Biochemist: The target is a DUF2249 domain-containing protein from Alkalimarinus.

Target sequence: MKVIDLDVSELEPPEPYALAVQHLVSLPDESILNMIHRQEPFPLYQTADEMGFFHQTTFASEGVVHIYFWHKDDRAAADYLSKQELLG

Starting nanobody, numbered sequentially: QVQLVESGGGLVQAGGSLRLSCAASGFTGRIFLMAWYRQAPGKEREWVAAIYVTNDEIKYADSVKGRFTISRDNAKNTVYLQMNSLKPEDTAVYYCYVVSSPEYWGQGTQVTVSA

Structural biologist: All structures and binding outcomes here are computed, and none has been tested experimentally.

Biochemist: Where does mutating the binder's phenylalanine 32 to valine leave us relative to the starting template?

Structural biologist: Far behind in predicted binding. Phe32, in CDR1, rests against the target's Tyr17, Val21, Thr47 and Met51. The variant has no reliable placement, perhaps because valine is too short to fill that largely hydrophobic patch.

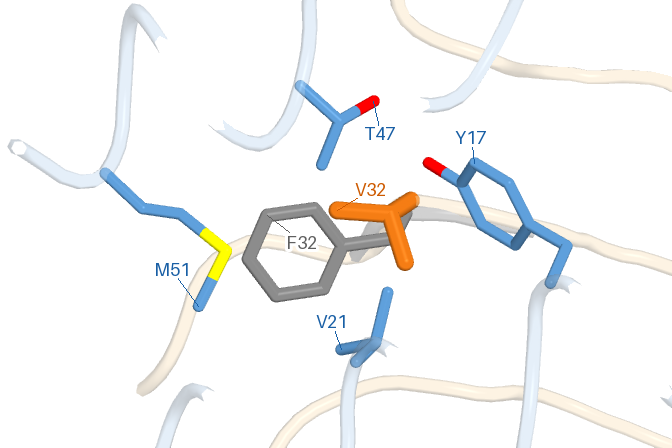
Phenylalanine 32 (gray) to valine (orange), overlaid on the earlier pose, with target Tyr17, Val21, Thr47 and Met51 (blue). These views use one predicted model apiece and draw its polar contacts as dashes; only those that persist from model to model count as bonds in the text.

Biochemist: Is binding better after phenylalanine 32 to tyrosine plus threonine 54 to proline?

Structural biologist: Not better; it's predicted to be about unchanged. Tyr32 covers the same patch. In CDR2, Pro54 touches target Thr47 but lacks threonine's hydrogen bonds to Thr47 and Gln46. The template stays.

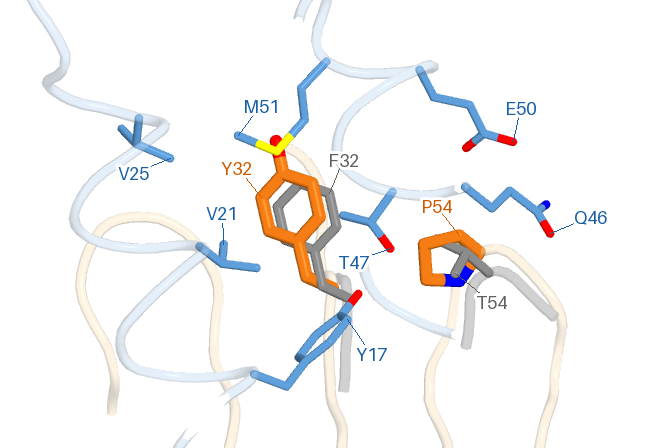
Phenylalanine 32 to tyrosine and threonine 54 to proline, near target Tyr17, Gln46 and Thr47.

Biochemist: I only have budget for improvements. Does phenylalanine 32 to tyrosine alone qualify?

Structural biologist: It qualifies; predicted binding goes up, and this becomes the template. Tyr32 keeps the ring's packing and adds a backbone hydrogen bond with target Tyr17, while binder Thr54 gains contact with target Glu50. Proline apparently cancels the benefit in the previous variant.

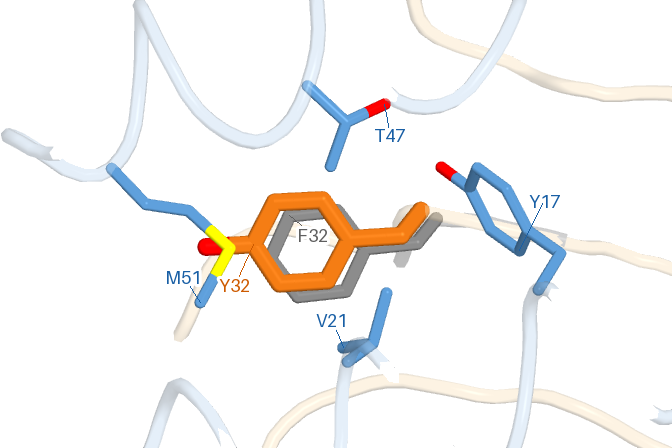
Phenylalanine 32 to tyrosine, near target Tyr17, Val21, Thr47 and Met51.

Biochemist: True or false: the threonine 54 to arginine variant and this template bind about equally.

Structural biologist: True, as modelled. Arg54 forms a salt bridge with target Glu50 and hydrogen-bonds to Gln46, but the bond to Thr47 goes, as do binder Tyr32's contacts with target Tyr17. Gains and losses may balance, and threonine stays.

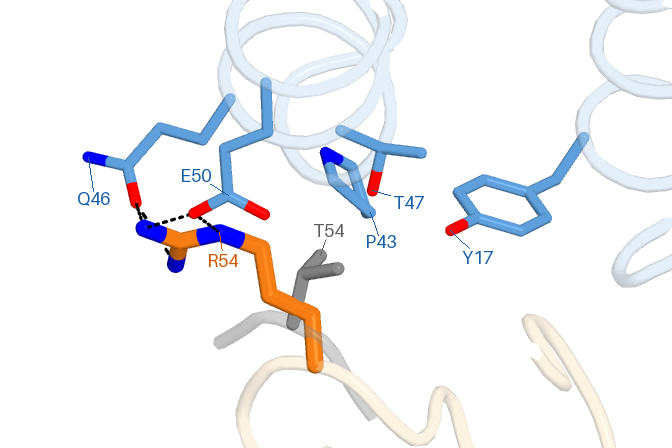
Threonine 54 to arginine, near target Gln46, Thr47 and Glu50.

Biochemist: Would arginine 30 to lysine with tyrosine 32 to phenylalanine bind any differently?

Structural biologist: Yes, more weakly, by prediction. In CDR1, Arg30's salt bridge with target Glu50 dwindles to a glancing contact, and Phe32 lacks the hydrogen bond with target Tyr17. Since an earlier gain is also undone, lysine's share is unclear.

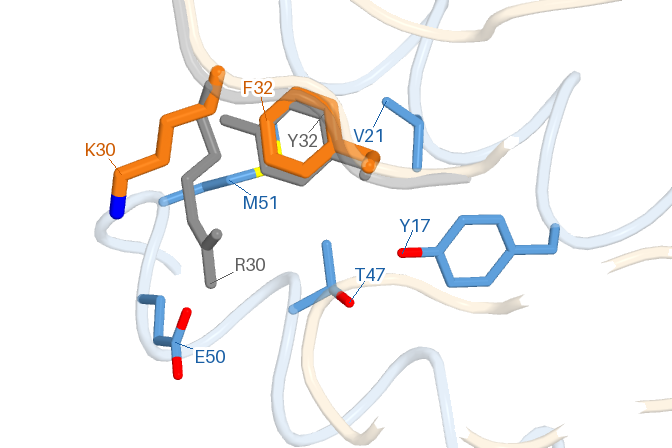
Arginine 30 to lysine and tyrosine 32 to phenylalanine, near target Tyr17 and Glu50.

Biochemist: With tyrosine 52 to methionine, would the binder hold on more firmly?

Structural biologist: No, it's expected to hold far less firmly. Tyr52, in CDR2, lies against target Tyr17 and Pro43. Methionine yields no convincing complex, suggesting that a flexible chain cannot replace the flat ring.

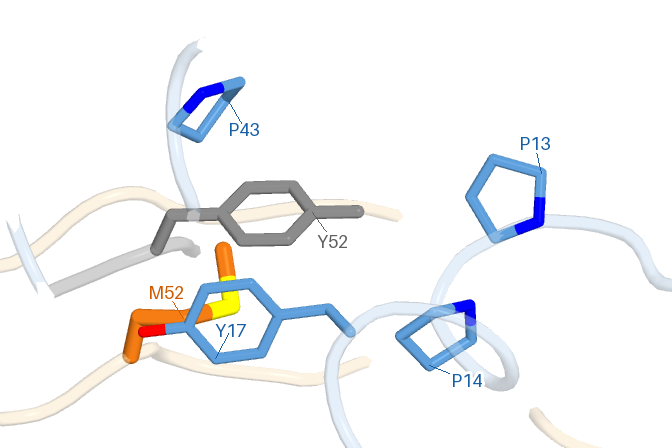
Tyrosine 52 to methionine, near target Tyr17 and Pro43.

Biochemist: Where does tyrosine 52 to tryptophan stand against the template?

Structural biologist: Far behind in the predictions, with no dependable binding geometry. Aromaticity alone seems insufficient; the larger ring may not fit beside target Tyr17 and Pro43.

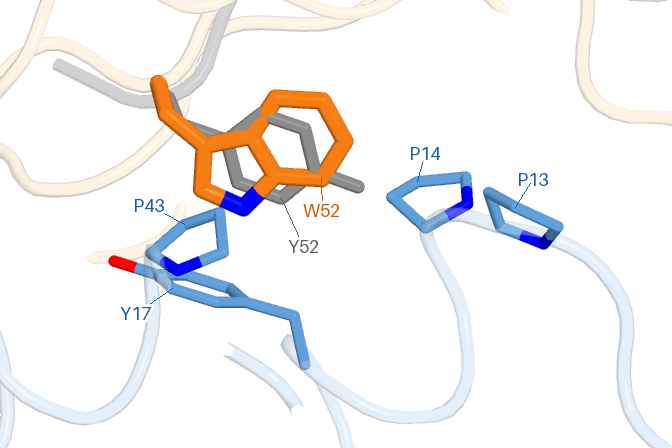
Tyrosine 52 to tryptophan, near target Tyr17 and Pro43.

Biochemist: Is binding better after leucine 33 to arginine plus glutamate 103 to leucine?

Structural biologist: No, it's predicted to be much worse. In the template, Leu33 of CDR1 meets target Pro14 and Tyr17, and Glu103 of CDR3 hydrogen-bonds to target Gln22. The variant cannot be placed reliably. Burying a charge at 33 is a plausible cause, but the mutations aren't separated.

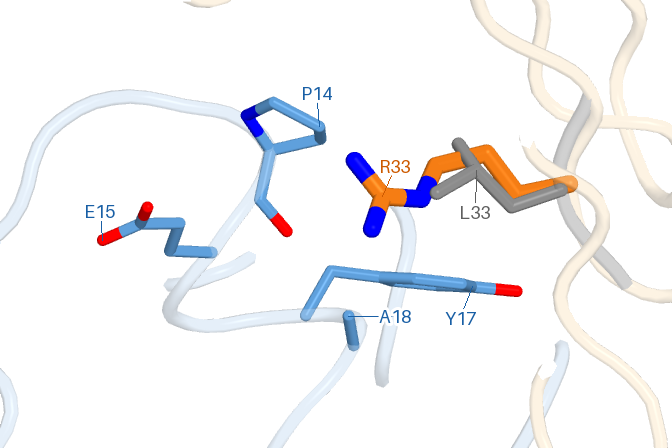
Leucine 33 to arginine, overlaid on the earlier pose, near target Pro14 and Tyr17.

Biochemist: Does tyrosine 32 to methionine earn a place in my budget?

Structural biologist: It doesn't; computed binding goes down. Methionine reaches the same patch but loses the hydrogen bond with target Tyr17, and binder Thr54 loses its packing against target Thr47 and Glu50. A ring seems to suit this site better.

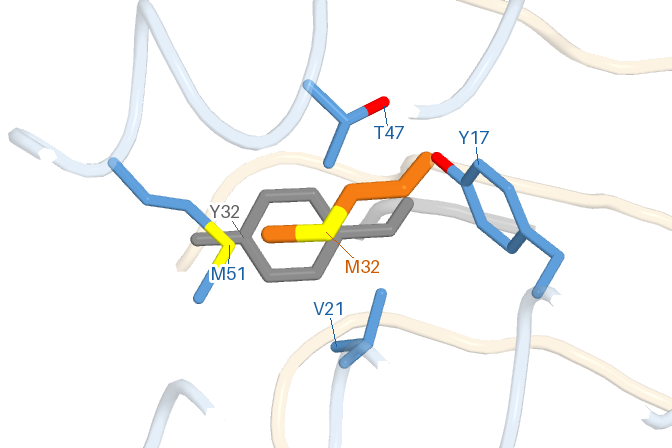
Tyrosine 32 to methionine, near target Tyr17, Val21, Thr47 and Met51.

Biochemist: Claim: tyrosine 52 to leucine leaves binding about equal. True or false?

Structural biologist: False; predicted binding is far worse, again without a trustworthy pose. Alongside methionine and tryptophan, this suggests that the surface at target Tyr17 and Pro43 needs tyrosine's shape, or possibly its hydroxyl, beyond mere hydrophobicity.

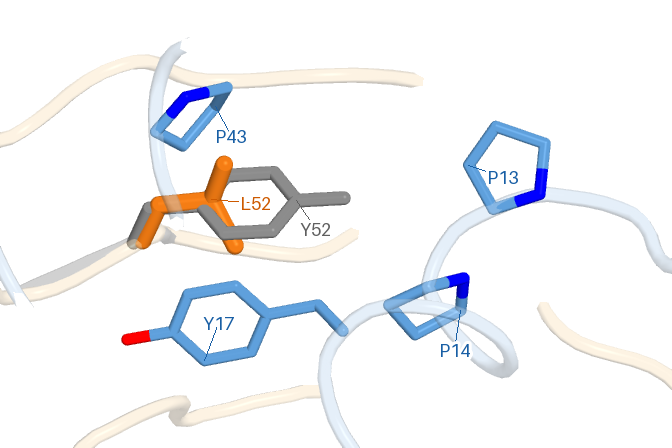
Tyrosine 52 to leucine, overlaid on the earlier pose, near target Tyr17 and Pro43.

Biochemist: Would the alanine 50 to tryptophan variant bind any differently?

Structural biologist: Yes, more strongly in the model, and it becomes the template. Ala50, in CDR2, touches only target Pro14, whereas tryptophan spans Pro13 too; proline rings stack well on aromatic faces. Binder Trp47 leaves Pro13 and hydrogen-bonds to target Glu15, which also gains a salt bridge with the binder's framework Arg45.

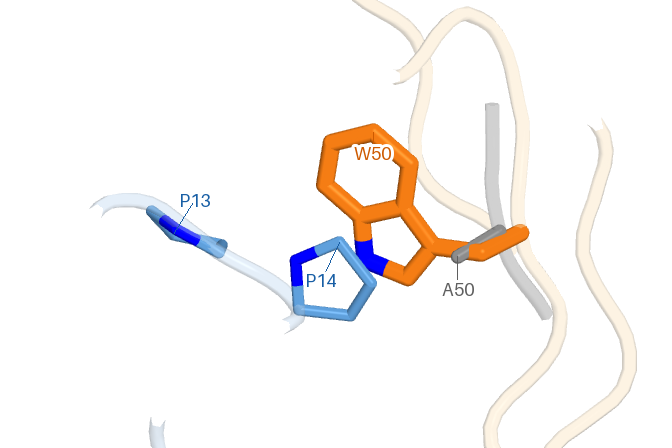
Alanine 50 to tryptophan, near target Pro13 and Pro14.

Biochemist: Would glutamate 103 to histidine give a firmer hold?

Structural biologist: No, a far weaker predicted hold. Histidine keeps a hydrogen bond with target Gln22 and adds one to Ala18's backbone. Elsewhere, however, the hydrogen bonds to target Tyr17 and Glu15 and the Glu15 salt bridge disappear, which may outweigh the local gain.

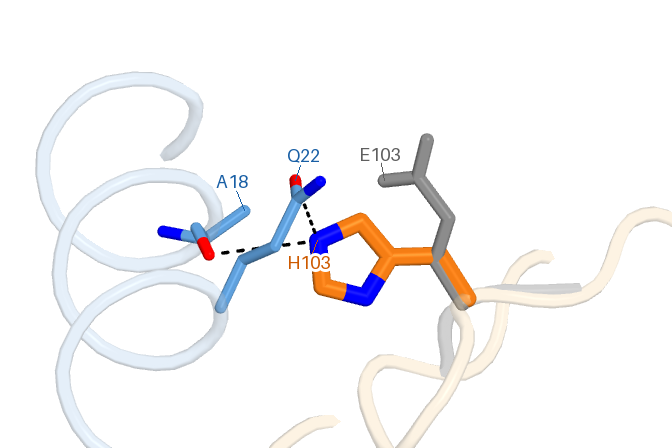
Glutamate 103 to histidine, near target Ala18 and Gln22.

Biochemist: Where does threonine 54 to isoleucine plus glutamate 103 to leucine stand?

Structural biologist: Ahead in predicted binding, so both enter the template. Both give up hydrogen bonds but retain packing, Ile54 against target Gln46 and Glu50, and Leu103 against target Gln22. Binder Ser100 gains a backbone hydrogen bond with that glutamine. Nonpolar side chains may suit the carbon stretches of these polar residues, though neither mutation can be credited alone.

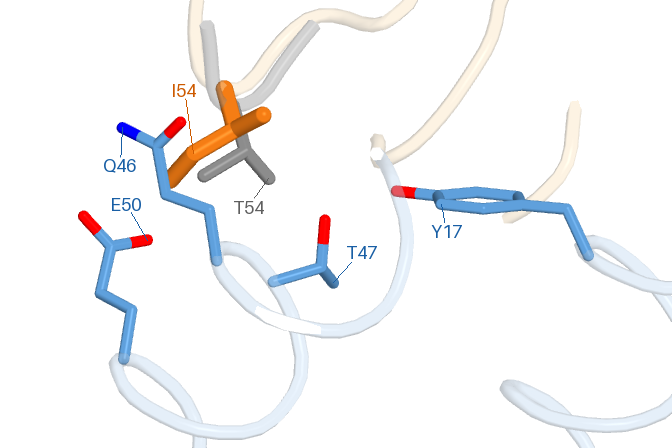
Threonine 54 to isoleucine, near target Gln46, Thr47 and Glu50.

Biochemist: Is binding better after glutamate 57 to aspartate?

Structural biologist: Not better; essentially unchanged in the model. Glu57, in CDR2, only grazes target Pro43, and the shorter aspartate makes no lasting contact, so little seems at stake. Glutamate stays.

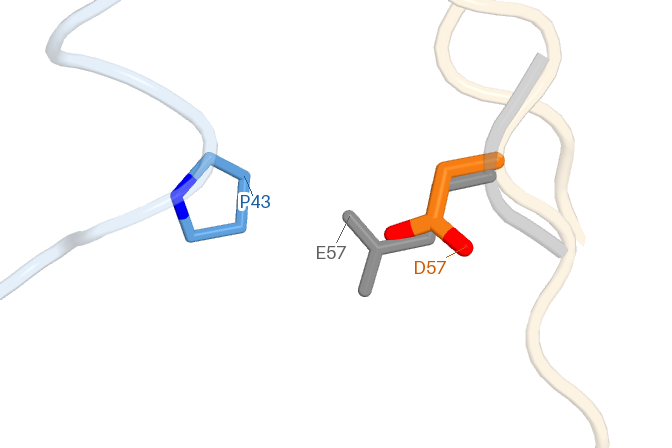
Glutamate 57 to aspartate, near target Pro43.

Biochemist: Does isoleucine 54 to valine with asparagine 55 to leucine qualify for my budget?

Structural biologist: It doesn't; predicted binding is flat. Val54 adds contact with target Thr47, and Leu55 settles against target Pro43 and Gln46, where asparagine only brushes Gln46. Losing the backbone hydrogen bonds with target Tyr17 and Gln22 may offset that packing.

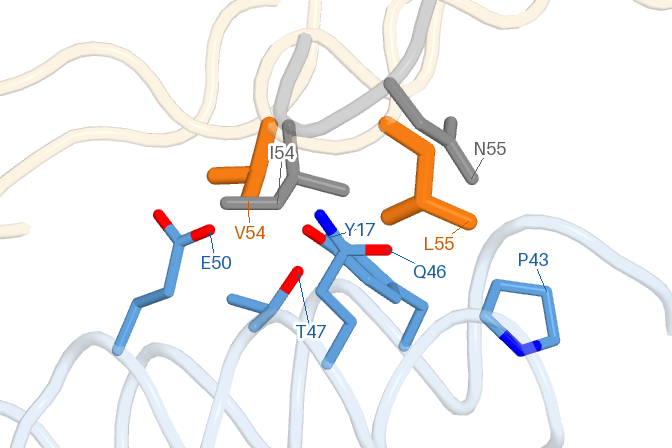
Isoleucine 54 to valine and asparagine 55 to leucine, near target Pro43, Gln46 and Thr47.

Biochemist: True or false: isoleucine 54 to valine alone binds about as well as the template.

Structural biologist: True, by prediction. Valine meets the same target residues, Gln46 and Glu50, so isoleucine's extra carbon appears dispensable. The template keeps Ile54.

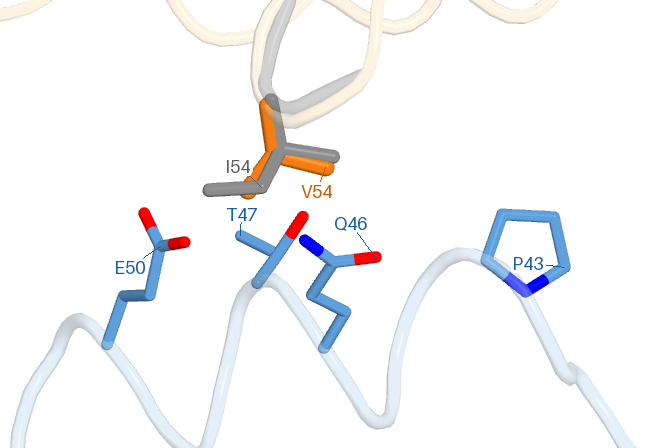
Isoleucine 54 to valine, near target Gln46 and Glu50.

Biochemist: Would leucine 103 to histidine change binding?

Structural biologist: Yes, it's predicted to weaken greatly. Histidine again hydrogen-bonds to target Ala18 and Gln22, but binder Tyr32 and Ser100 lose their backbone hydrogen bonds, and binder Tyr97 leaves Ala18. Both histidine variants suggest that accommodating this ring disturbs the wider interface.

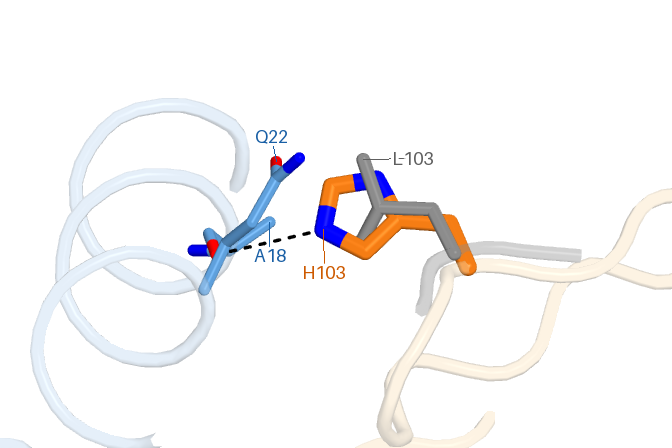
Leucine 103 to histidine, near target Ala18 and Gln22.

Biochemist: With tyrosine 32 to tryptophan and valine 99 to isoleucine, would the binder grip more firmly?

Structural biologist: No, far less firmly, as modelled. Trp32 reaches target Glu50 but loses Val21, Val25 and the hydrogen bond with Tyr17. In CDR3, Ile99 adds target Tyr17 to its Ala18 and Val21 contacts, while neighbouring binder Tyr97 and Ser100 lose theirs. Crowding is plausible, from either mutation or both.

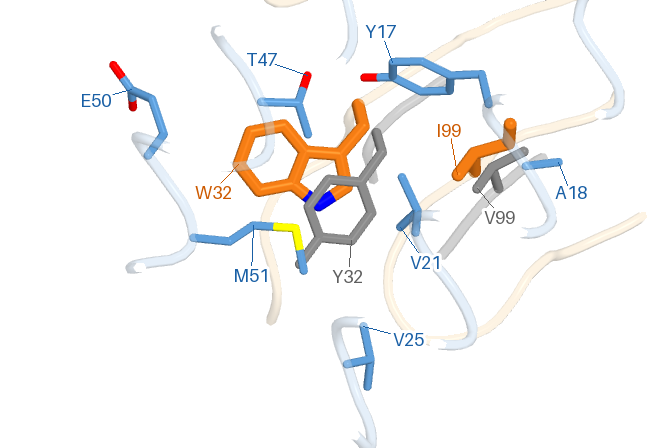
Tyrosine 32 to tryptophan and valine 99 to isoleucine, near target Tyr17, Ala18 and Val21.

Biochemist: Where does proline 102 to glycine stand?

Structural biologist: Level with the template in predicted binding. Either CDR3 residue only skims target Gln22, and proline's rigidity seems unimportant here. The template is unchanged.

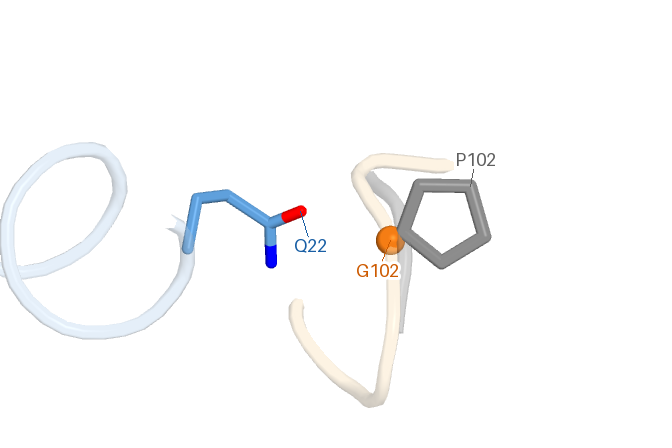
Proline 102 to glycine, near target Gln22.

Biochemist: Which design is best overall?

Structural biologist: The one combining phenylalanine 32 to tyrosine, alanine 50 to tryptophan, threonine 54 to isoleucine and glutamate 103 to leucine. It is predicted to bind far better than the start, with a confidently modelled interface.

Its sequence: QVQLVESGGGLVQAGGSLRLSCAASGFTGRIYLMAWYRQAPGKEREWVAWIYVINDEIKYADSVKGRFTISRDNAKNTVYLQMNSLKPEDTAVYYCYVVSSPLYWGQGTQVTVSA

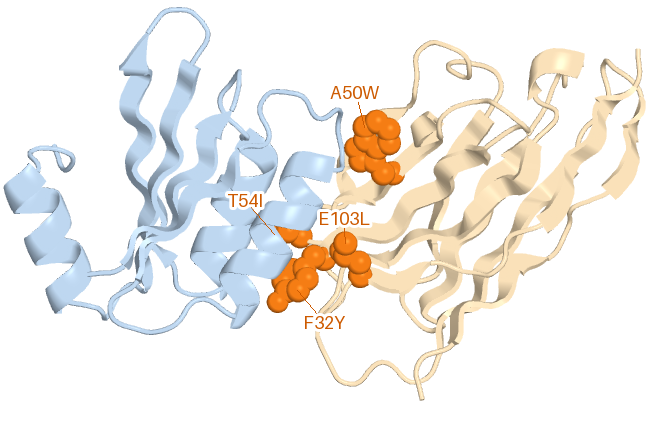
The final complex, with the target pale blue, the binder pale orange and the mutated side chains as orange spheres.

Biochemist: What does this target want from a binder?

Structural biologist: The predictions favor aromatic rings of the appropriate size: tyrosine at 32 on the target's helical patch of Tyr17, Val21, Val25, Thr47 and Met51, tyrosine at 52 against target Tyr17 and Pro43, and tryptophan at 50 over the target's loop residues Pro13 and Pro14. They also favor isoleucine or valine at 54, paired with leucine at 103.

Around these, the best model keeps Arg30 bridged to target Glu50, Trp47 bonded to target Glu15 and Ser100 to target Gln22, with binder Leu33, Tyr97 and Val99 supplying further packing. Binder positions 57 and 102 seem to matter little.

The predictions argue against replacing Tyr52, putting valine or methionine at 32, or putting histidine at 103. Lys30, Trp32, Arg33 and Ile99 in the binder are suspect, though seen only in paired mutations. Above all, avoid gaining a local contact at the cost of those elsewhere in the interface.